# Sequence Changes at the Interface of an Antibody Fv and a Putative Antidote Protein

The target is a putative addiction module antidote protein from Bidobacteriaceae, possibly one domain of it. The binder is an antibody Fv, a VH paired with a VL. Every structure and every outcome below is computed, judged at the modelled binding interface, and none is measured.

Target sequence: MVKTREFDIQNYLTDPESIIYFLNAALEANDAHFFTQALGEVAKSEGMTKLAQRSGIPRESLYQILSGKGNPRLDTLMRVLDNLGFSLSLRPLEENEEETSKDHKNKEGIVYKEPAYA

Starting design: VH: EVQLVESGAEVKKPGSSVKVSCKASGGNFKLYAISWVRQAPGQGLEWMGGILLFNGKANYAQKFQGRVTITADRSTSTVYMELSGLRSEDTAVYYCARQLLLGEIGGFDLWGRGTLVTVSS VL: QSVLTQPPSASGTPGQRVTISCSGSSSIIRDNYIYWYQQLPGTAPKLLIYRDDERPSGVPDRFSGSKSGTSASLAISGLRSEDEADYYCATVDSKTHERVFGGGTKLTVL

Predicted complex (target, then binder):
Amino acid sequence: MVKTREFDIQNYLTDPESIIYFLNAALEANDAHFFTQALGEVAKSEGMTKLAQRSGIPRESLYQILSGKGNPRLDTLMRVLDNLGFSLSLRPLEENEEETSKDHKNKEGIVYKEPAYA
Amino acid sequence: EVQLVESGAEVKKPGSSVKVSCKASGGNFKLYAISWVRQAPGQGLEWMGGILLFNGKANYAQKFQGRVTITADRSTSTVYMELSGLRSEDTAVYYCARQLLLGEIGGFDLWGRGTLVTVSS
Amino acid sequence: QSVLTQPPSASGTPGQRVTISCSGSSSIIRDNYIYWYQQLPGTAPKLLIYRDDERPSGVPDRFSGSKSGTSASLAISGLRSEDEADYYCATVDSKTHERVFGGGTKLTVL
């Protein structure tokens, strides 16, 4: 690398907690390209050569897969995550706890209301 | 679409503290870094510090270490900057500015309007 | 030495090409991307050039950035009266991770 970006996220991905927060922040963006790019930054910080050896994916292919410009297969992403020590899990969308109508667990959707302050 | 909305102007006495807020009106807040940059009247831009929103960790310019504290409330998409031990030379406009943590730009691509803090007796 | 140095002022007439310099240590200028910001009177700064020579959407192509040796340059071709502003170069000190601005250049359009 001839030049350093003004901000280099890899300097801040040095502990598992920060890595998890970063990857989950990218997932919450709900954009596959952001997530793929974020995973690429984590892979670089952990060592792309080591990941290639563990996963059996050629190093050059990992750079392409994790560039944020590609559209990798889900099984490829799960294999990368597994070899980085992570797994995917699903959580239900958050429900509005402020609603007290319990018998209306219908699927017609939750009406959004701006919070009232005062 | 995305805006940074700063709190209103403040007048403070020497020796006191000020806390300025910066609320993001959208976007992927946790994928931002937010910095505070100040500008004294007729002077240049001066970086004070910044915070990573995905983990809440802040860093500070050496000049301000010990006087400035930057925090975030991710539930309200708001960043705060508190500057203590105010002196008259702290009179300045205080900007919040965003860097996207992912993407190609990497600079401060979005700025608040600035908050004037006046320190006078 | 991590300070970025800019001339305090520059001037030109409409239609001319003006160049604003930004100097620093070799480790700062060569090893880091340089960014340029325009600050119109009474407004917040605006990103003008990123990563040495790239323009954000909406910035006219008469603004250009370049870098050589220990110096970066902002060039404004076809100078217009609305280009009258303060211009700042910026980078990051890779040792301290501090953001660094140049002192600014006040551009006057005569």
């Amino acid at each position: 690398m001839v030049k350093t970006r003004e901000f280099d996220i890899q300097n801040y991905l040095t502990d598992p907690e920060s890595i998890i927060y970063f990857l989950n922040a990218a997932l919450e963006a709900n954009d596959a390209h952001f997530f793929t790019q974020a995973l690429g930054e984590v892979a670089k910080s952990e060592g792309m050569t080591k990941l290639a050896q563990r996963s059996g994916i050629p190093r050059e292919s990992l750079y392409q897969i994790l560039s944020g410009k590609g559209n990798p297969r889900l099984d490829t992403l799960m294999r990368v995550l597994d070899n980085l020590g992570f797994s995917l899990s699903l959580r239900p969308l958050e429900e509005n706890e402020e609603e007290t109508s319990k018998d209306h667990k219908n699927k017609e959707g939750i009406v959004y209301k701006e919070p009232a302050y005062a | 679409e995305v805006q940074l909305v700063e709190s209103g102007a403040e007048v403070k006495k020497p020796g006191s503290s000020v806390k300025v807020s910066c609320k993001a009106s959208g976007g992927n807040f946790k994928l931002y870094a937010i910095s505070w940059v100040r500008q004294a009247p007729g002077q240049g831009l001066e970086w004070m510090g910044g915070i990573l929103l995905f983990n809440g960790k802040a860093n500070y310019a050496q000049k301000f270490q010990g006087r400035v504290t930057i925090t975030a409330d991710r539930s309200t998409s708001t960043v705060y900057m508190e500057l203590s031990g105010l002196r008259s030379e702290d009179t300045a406009v205080y900007y919040c500015a965003r860097q996207l943590l992912l993407g190609e730009i990497g600079g401060f691509d979005l700025w608040g309007r600035g908050t004037l803090v006046t320190v006078s007796s | 030495q991590s300070v970025l140095t800019q001339p305090p002022s520059a001037s030109g007439t409409p239609g001319q090409r003006v160049t604003i310099s930004c100097s620093g240590s070799s480790s700062i200028i060569r090893d880091n991307y340089i960014y340029w910001y325009q600050q119109l009177p009474g407004t917040a700064p605006k990103l003008l050039i990123y990563r040495d020579d790239e323009r954000p959407s909406g910035v006219p192509d008469r603004f250009s950035g370049s870098k050589s040796g220990t110096s970066a340059s902002l060039a404004i071709s076809g100078l217009r009266s609305e280009d009258e502003a303060d211009y700042y170069c910026a980078t990051v000190d890779s040792k301290t991770h501090e953001r660094v601005f140049g002192g600014g250049t006040k551009l006057t359009v005569l």

Binder residues are numbered sequentially along each chain. In the starting design, VH covers the target's helices. Leu31 (CDR-H1) packs on Ala25 and Ala26, Phe54 (CDR-H2) sits among Ile9, Leu13, Ser18, Tyr21 and Phe22, and Leu102 (CDR-H3) rests on Phe22, Phe34, Gln37 and Ala38. Charge pairs link VH Lys30 to Glu28 and VH Lys57 to Asp15. VL follows the target's N-terminal strand of residues: Tyr33 lies along Lys3, Thr4 and Arg5, Tyr35 packs on Glu6, and Asp52 pairs with Lys3. This design is the first running best.

## 1. VH L31V + VH K57R + VL Y33F + VL H97Q

The variant VH L31V + VH K57R + VL Y33F + VL H97Q is predicted to bind worse than the starting design, which stays the running best. Before the changes, VH Leu31 packs on the target's Ala25 and Ala26, VH Lys57 forms a salt bridge with Asp15, VL Tyr33 covers Lys3, Thr4 and Arg5, and VL His97 (CDR-L3) packs on Asn11. The variant's placement is too uncertain to read new contacts. Valine is smaller than leucine and may fill less of the alanine surface, but the four changes cannot be separated.

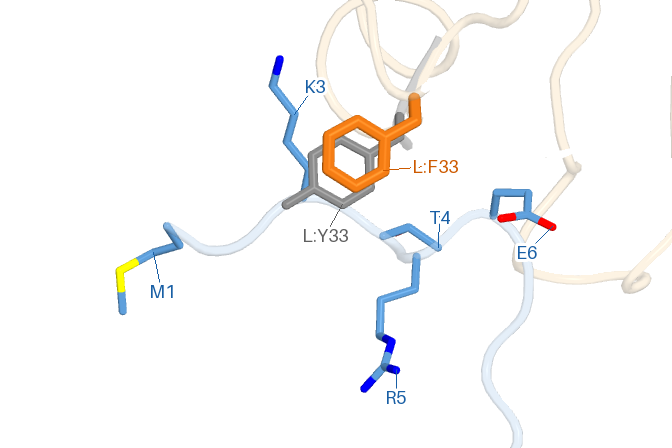
Close-up of VL Y33F near target residues Lys3, Thr4, Arg5 and Glu6, with the old side chain gray, the new one orange and the target's residues blue. Each close-up shows one of several predicted models, with close polar atoms joined by dashes; only those that persist from model to model count as bonds in the text.

## 2. VH F54Y + VH L102R + VL D31M + VL Y35N

The variant VH F54Y + VH L102R + VL D31M + VL Y35N is predicted to be strongly deleterious, and the starting design remains the running best. Phe54 and Leu102 of VH hold the greasy centre of the interface, on Phe22 and its neighbours. In VL, the backbone of Asp31 (CDR-L1) hydrogen-bonds with the backbone of Thr4, and Tyr35 packs on Glu6. The model settles on no reliable pose for the variant. Arginine brings a charge to the mostly nonpolar patch under residue 102, a plausible contributor, though no single change can be blamed.

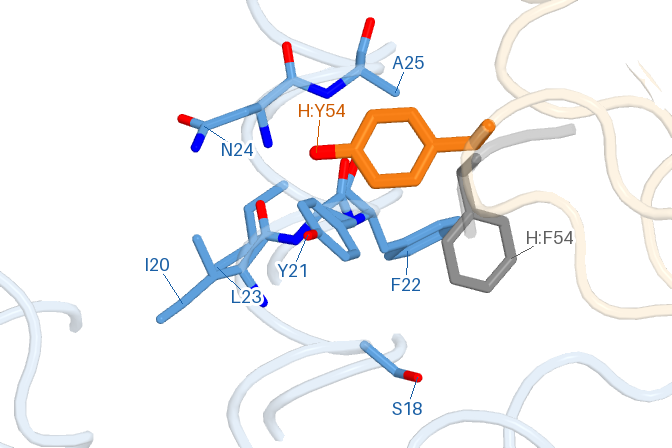
Close-up of VH F54Y, with the variant laid onto the earlier design's pose, near target residues Ser18, Tyr21, Phe22 and Ala25.

## 3. VH L31D + VH L52G + VL Y33F + VL R99I

The variant VH L31D + VH L52G + VL Y33F + VL R99I is expected to reduce affinity greatly, so the starting design is kept. VH Leu31 packs on two target alanines, and VH Leu52 (CDR-H2) packs on Phe7 and Tyr12. VL Arg99 (CDR-L3) makes only slight contact with Glu6 and Phe7. The new contacts cannot be read, because the predicted placement is unreliable. A likely factor is the loss of two nonpolar side chains, one to a charge and one to glycine, but the VL changes may also contribute.

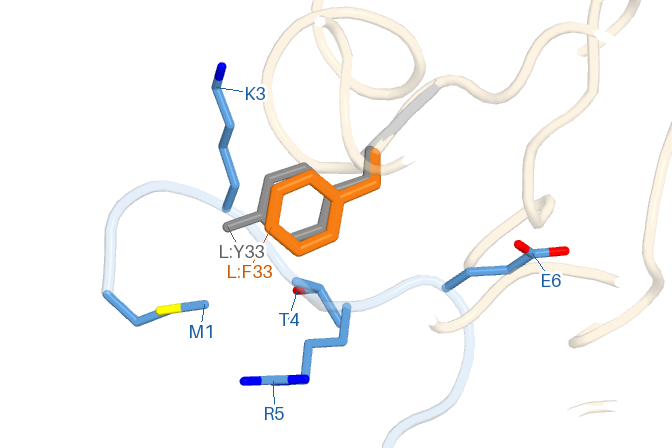
Close-up of VL Y33F, with the variant laid onto the earlier design's pose, near target residues Lys3, Thr4, Arg5 and Glu6.

## 4. VH N28P + VH G103S + VL R30G + VL Y33D

The variant VH N28P + VH G103S + VL R30G + VL Y33D is predicted to be about neutral, and the starting design is still the running best. Pro28 (CDR-H1) keeps the packing on the target's Ala29 that Asn28 had. Ser103 (CDR-H3) and Gly30 (CDR-L1) give up faint contacts with Gln37 and Lys3. Asp33 loses Tyr33's hold on Lys3, Thr4 and Arg5 and merely grazes Glu6, while VL His97 leaves Asn11. The pose shifts, and VH Leu31 now reaches Phe34 while the backbone of VH Leu102 hydrogen-bonds to Gln37. These gains may offset the VL losses.

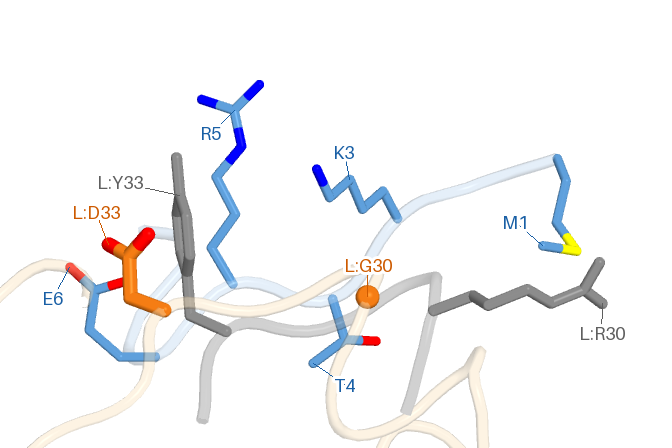
Close-up of VL Y33D and VL R30G near target residues Lys3, Thr4, Arg5 and Glu6.

## 5. VH Q99I

The single change VH Q99I is predicted to be harmless, with no clear gain, and the starting design is not replaced. Gln99, in CDR-H3, has only light contact with the target's Glu6 and Phe7. Ile99 packs properly on Phe7, as might be expected of a nonpolar side chain beside an aromatic ring. Elsewhere, VL His97 loses its packing on Asn11, which may cancel the benefit.

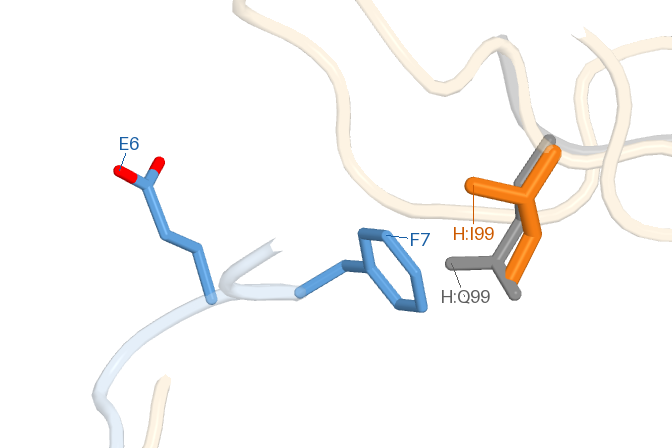
Close-up of VH Q99I near target residues Glu6 and Phe7.

## 6. VH L102M + VH G107L + VH F108L + VL D31V

The variant VH L102M + VH G107L + VH F108L + VL D31V is predicted to be neutral overall, leaving the starting design in place. Met102 keeps all of Leu102's packing, on Phe22, Phe34, Gln37 and Ala38, and its backbone adds a hydrogen bond to Gln37. Leu107 loses a faint touch on Glu6, and residue 108 has no steady contact before or after. Val31 of VL still bonds through its backbone, now with Arg5 instead of Thr4. VH Leu31 gains Phe22 and Phe34, while VL His97 loses Asn11. Methionine, also flexible and nonpolar, appears to be a tolerable stand-in for leucine here.

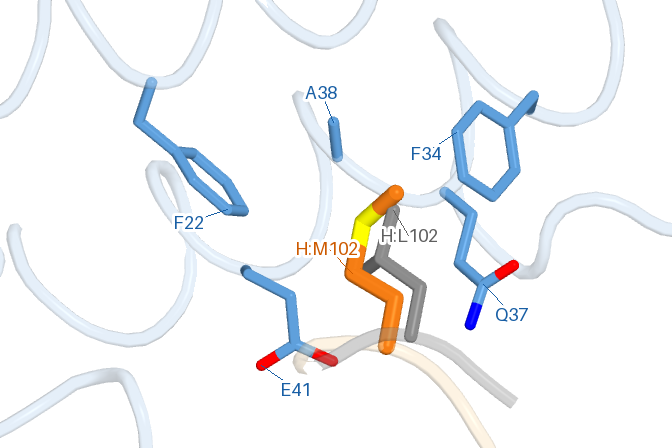
Close-up of VH L102M near target residues Phe22, Phe34, Gln37 and Ala38.

## 7. VH N28P + VH L52V + VH F54Y + VH G103S

The variant VH N28P + VH L52V + VH F54Y + VH G103S is predicted to bind far worse, and the starting design holds. Asn28 packs on the target's Ala29, Leu52 on Phe7 and Tyr12, and Phe54 on the pocket around Phe22; Gly103 only brushes Gln37. No dependable pose emerges for the variant. Pro28 and Ser103 also occur in the near-neutral variant of section 4, so suspicion falls on Val52 and Tyr54. Tyrosine adds a polar hydroxyl to a largely greasy pocket, but the two changes are not separated.

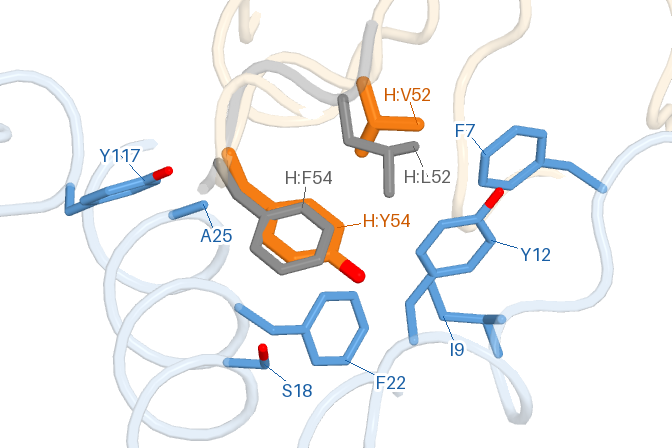
Close-up of VH F54Y and VH L52V near target residues Phe7, Ile9, Tyr12, Ser18 and Phe22.

## 8. VH L52P

The single change VH L52P is predicted to be beneficial, and the variant becomes the new running best. Pro52 keeps Leu52's packing on the target's Phe7 and Tyr12. The pose shifts around it: VH Asn28 exchanges packing on Ala29 for a hydrogen bond to Glu28, VH Lys30 reaches Tyr21, and VH Leu31 reaches Phe22. In return, VH Lys57 loses its salt bridge with Asp15 and VH Leu102 loses Phe22. Proline's stiffness may help hold the loop while still offering a nonpolar surface, though the mixed contacts do not settle the matter.

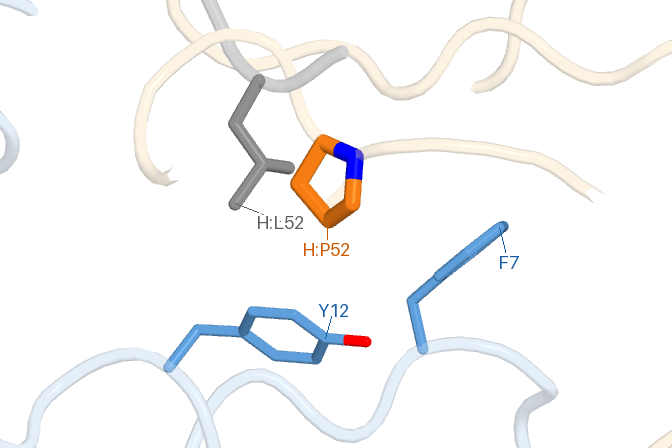
Close-up of VH L52P near target residues Phe7 and Tyr12.

## 9. VH N28H + VH L31W + VH F54T + VH F108Y

Made on the Pro52 design, the variant VH N28H + VH L31W + VH F54T + VH F108Y is predicted to be severely harmful, and the Pro52 design stays the running best. There, Asn28 hydrogen-bonds to the target's Glu28, Leu31 packs on Phe22, Ala25, Ala26 and Phe34, and Phe54 fills the space among Ile9, Tyr12, Leu13, Tyr21 and Phe22. Phe108 (CDR-H3) hardly meets Glu6. The variant's pose is not trustworthy. Threonine is much smaller than phenylalanine and would probably leave that pocket underfilled, while tryptophan may be too large for residue 31's site; the data do not divide the blame.

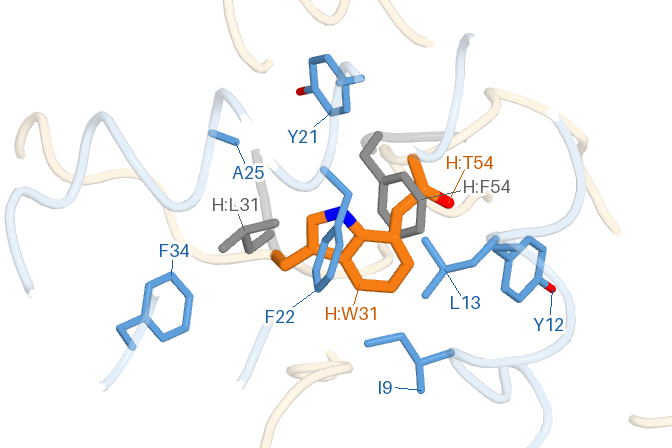
Close-up of VH L31W and VH F54T near target residues Ile9, Tyr21, Phe22, Ala25 and Phe34.

## 10. VH N28P + VH K30L + VH Q99I + VH F108S

The variant VH N28P + VH K30L + VH Q99I + VH F108S is expected to enhance affinity, and it takes over as the running best, with Pro52 retained. Pro28 gives up the hydrogen bond to the target's Glu28 and only skims Ala29. Leu30 loses the salt bridge with Glu28 but keeps Ala25. Ile99 packs on Glu6 and Phe7, in place of Gln99's hydrogen bond to Glu6 and packing on Phe7, and the backbone of Ser108 hydrogen-bonds to Glu6. With a shifted pose, VH Lys57 regains Asp15, VH Leu102 regains Phe22, and the backbone of VH Gly103 bonds to Gln37. Some packing by VH Leu31, Trp47 and Phe54 is lost. Greasier side chains at 30 and 99 may suit Ala25 and Phe7, but the credit belongs to the set.

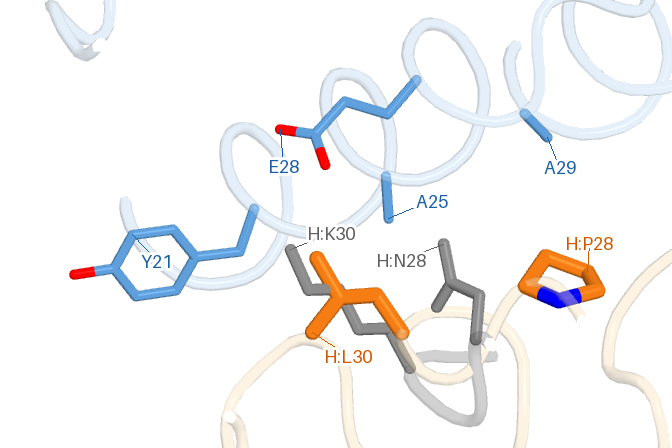
Close-up of VH K30L and VH N28P near target residues Tyr21, Ala25, Glu28 and Ala29.

## 11. VH N55I

The single change VH N55I is predicted to bind worse, so the running best is unchanged. Asn55, in CDR-H2, hydrogen-bonds to the target's Ser18. Ile55 packs on Ser18 but cannot make a side-chain hydrogen bond, which probably costs something beside this polar residue. VH Phe54 also loses Ser18, VH Lys57 loses Asp15, and VH Gly103 loses its backbone bond to Arg5. A new backbone hydrogen bond from VH Leu102 to Gln37 does not make up for this.

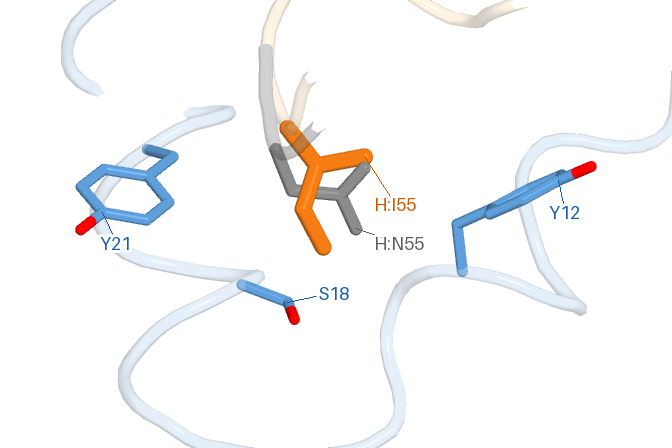
Close-up of VH N55I near target residues Tyr12, Ser18 and Tyr21.

## 12. VH P52Y

The single change VH P52Y is predicted to be highly deleterious, and Pro52 stays in the running best. Tyr52 still packs on the target's Phe7 and Tyr12 and even gains a hydrogen bond to Tyr12. The damage appears elsewhere: the backbone of VH Gly103 loses its bonds to Arg5 and Gln37, and VL Tyr37 no longer packs on Glu6. The larger side chain may push the surrounding interface out of register.

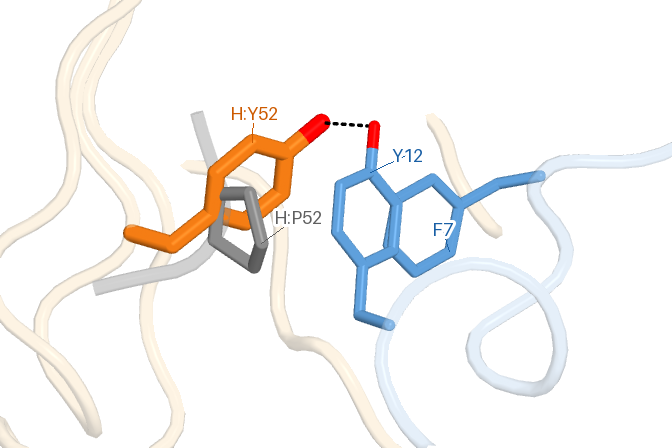
Close-up of VH P52Y near target residues Phe7 and Tyr12.

## 13. VH L30K + VH P52L + VH I99Q + VH S108F

The variant VH L30K + VH P52L + VH I99Q + VH S108F restores the starting residues at four positions and is predicted to bind far worse; the running best stands. Lys30 recovers its salt bridge with the target's Glu28 and keeps Ala25, and Leu52 keeps Phe7 and Tyr12. However, Gln99 contacts Glu6 and Phe7 only weakly, and Phe108 loses Ser108's backbone bond to Glu6. VH Ala33 leaves Phe7, and the backbones of VH Gly103 and Gly106 lose Arg5 and Glu6. One regained charge pair evidently does not compensate in the model for this wider loss.

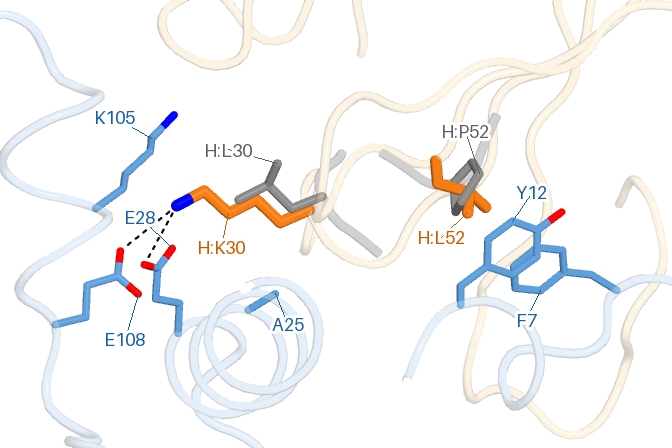
Close-up of VH L30K and VH P52L near target residues Phe7, Tyr12, Ala25 and Glu28.

## 14. VH G106N + VL D31R + VL N32P + VL D52E

The variant VH G106N + VL D31R + VL N32P + VL D52E is predicted to be markedly harmful, leaving the running best as it was. Asn106 (CDR-H3) packs on the target's Arg5 but loses Gly106's backbone pairing with Glu6. Arg31 loses the backbone bond with Thr4 and barely meets Lys3, where its positive charge is a likely poor match. Pro32 keeps a slight touch on Thr4 only, while Glu52 (CDR-L2) preserves the salt bridge with Lys3. VH Ser108 gains a hydrogen bond to Glu6, but VH Gly103 loses Arg5 and VL Tyr37 loses Glu6. The separate effects remain unknown.

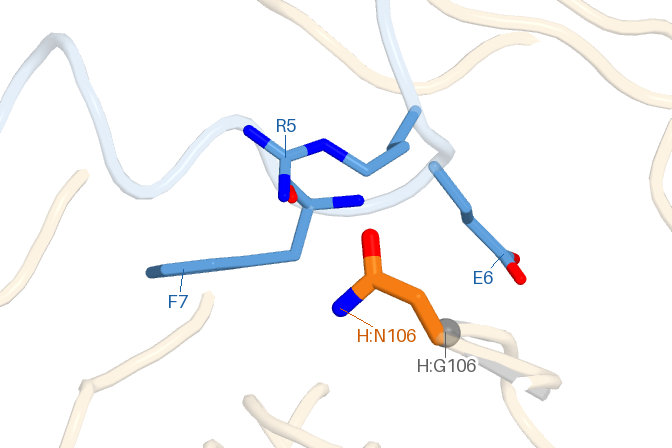
Close-up of VH G106N near target residues Arg5, Glu6 and Phe7.

## 15. VH G103K

The single change VH G103K is predicted to bind far worse, and Gly103 is retained in the running best. The glycine's backbone hydrogen-bonds to the target's Arg5 and Gln37; Lys103 instead packs on Phe34. The backbone pairing of VH Gly106 with Glu6 and the packing of VL Tyr37 on Glu6 also disappear. New contacts, including a hydrogen bond from VL Asn32 to Thr4, do not rescue the variant. A long, charged side chain probably fits poorly where glycine has none.

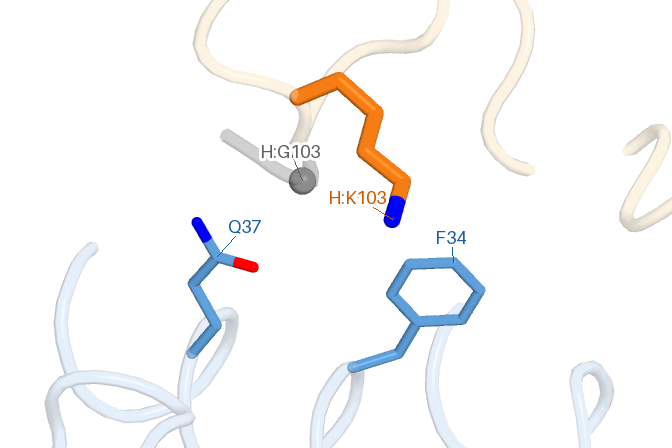
Close-up of VH G103K near target residues Phe34 and Gln37.

## 16. VH L101H

The single change VH L101H is predicted to be severely deleterious, so the running best keeps Leu101. This CDR-H3 leucine packs on the target's Phe7 and Ile9, two nonpolar residues. The pose with His101 is too uncertain to show what replaces those contacts. The more polar histidine is probably a poorer partner for this greasy surface.

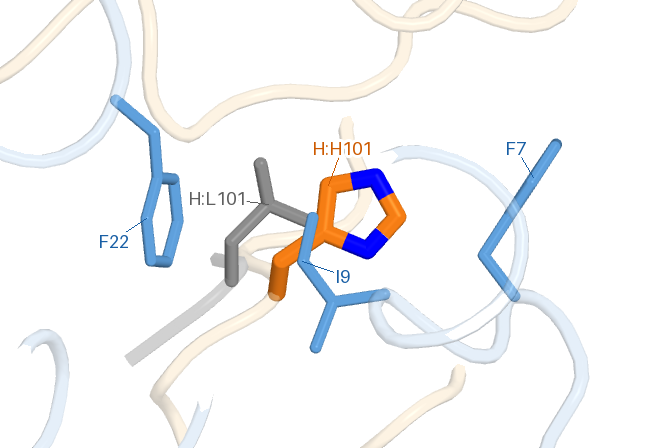
Close-up of VH L101H near target residues Phe7, Ile9 and Phe22.

## 17. VL Y35L

The single change VL Y35L is expected to reduce affinity, and the running best is not replaced. Tyr35, in CDR-L1, packs on the target's Arg5 and Glu6, whereas Leu35 keeps only Glu6. Across the interface, the backbone of VH Gly103 loses its bonds to Arg5 and Gln37, and that of VH Gly106 loses Glu6. Leucine lacks tyrosine's aromatic ring and hydroxyl, which may suit it less to these charged neighbours.

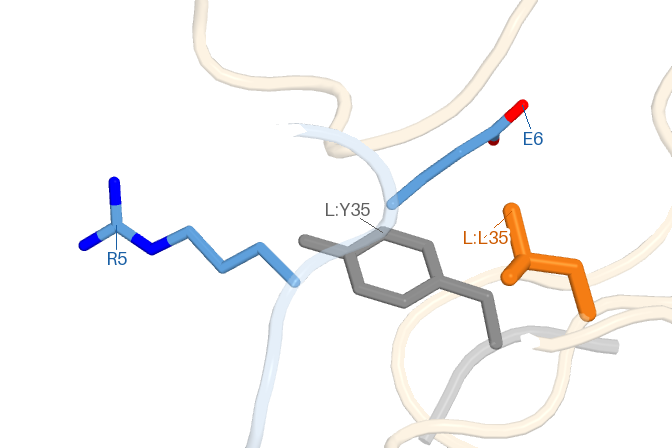
Close-up of VL Y35L near target residues Arg5 and Glu6.

## The overall best design

The best design overall is the variant from section 10, carrying VH N28P + VH K30L + VH L52P + VH Q99I + VH F108S. It is predicted to bind far better than the starting design, with moderate confidence in its interface.

Final design: VH: EVQLVESGAEVKKPGSSVKVSCKASGGPFLLYAISWVRQAPGQGLEWMGGIPLFNGKANYAQKFQGRVTITADRSTSTVYMELSGLRSEDTAVYYCARILLLGEIGGSDLWGRGTLVTVSS VL: QSVLTQPPSASGTPGQRVTISCSGSSSIIRDNYIYWYQQLPGTAPKLLIYRDDERPSGVPDRFSGSKSGTSASLAISGLRSEDEADYYCATVDSKTHERVFGGGTKLTVL

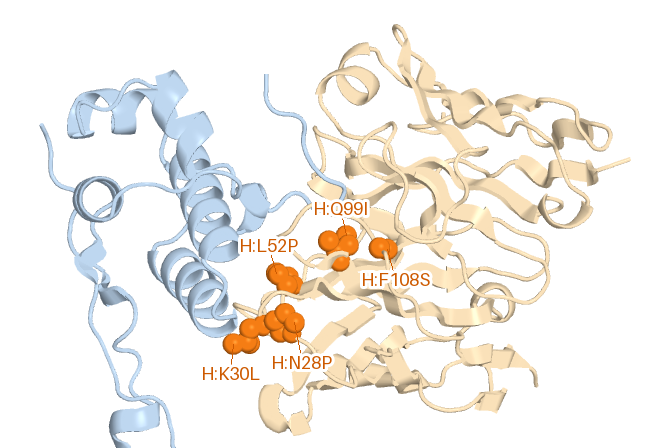
The whole final complex, with the target pale blue, the binder pale orange and the side chains that differ from the start shown as orange spheres.

## What this target wants from a binder

The predictions favor a nonpolar VH surface against the target's helices and the Phe7 region. Leu101 has the clearest support, since histidine alone is strongly unfavorable there. Leu31, Phe54 and Leu102 fill neighbouring greasy sites; the polar, charged or resized replacements at 31 and 54 appear only in losing combinations, so their individual costs are uncertain. At 102, methionine is tolerated within a neutral set, while arginine occurs in a very poor one.

At VH 52, proline is favored over leucine and tyrosine is strongly disfavored, although all three touch Phe7 and Tyr12. Isoleucine at 99 is neutral alone in the starting design and part of the later gain. Leucine at 30 belongs to the same gain, so its own share is unknown.

Polar contacts matter at chosen points. VH Asn55 suits Ser18, and VH Gly103 is best left without a long charged side chain. VH Lys57 pairs with Asp15, and VL Asp52 with Lys3, but neither has been tested alone. On VL, Tyr35 is favored over leucine beside Arg5 and Glu6; the evidence at Tyr33 is mixed. The predictions advise against trading greasy contacts for polar ones at the helices, placing bulk at VH 52 or 103, or judging a change by its local contacts alone.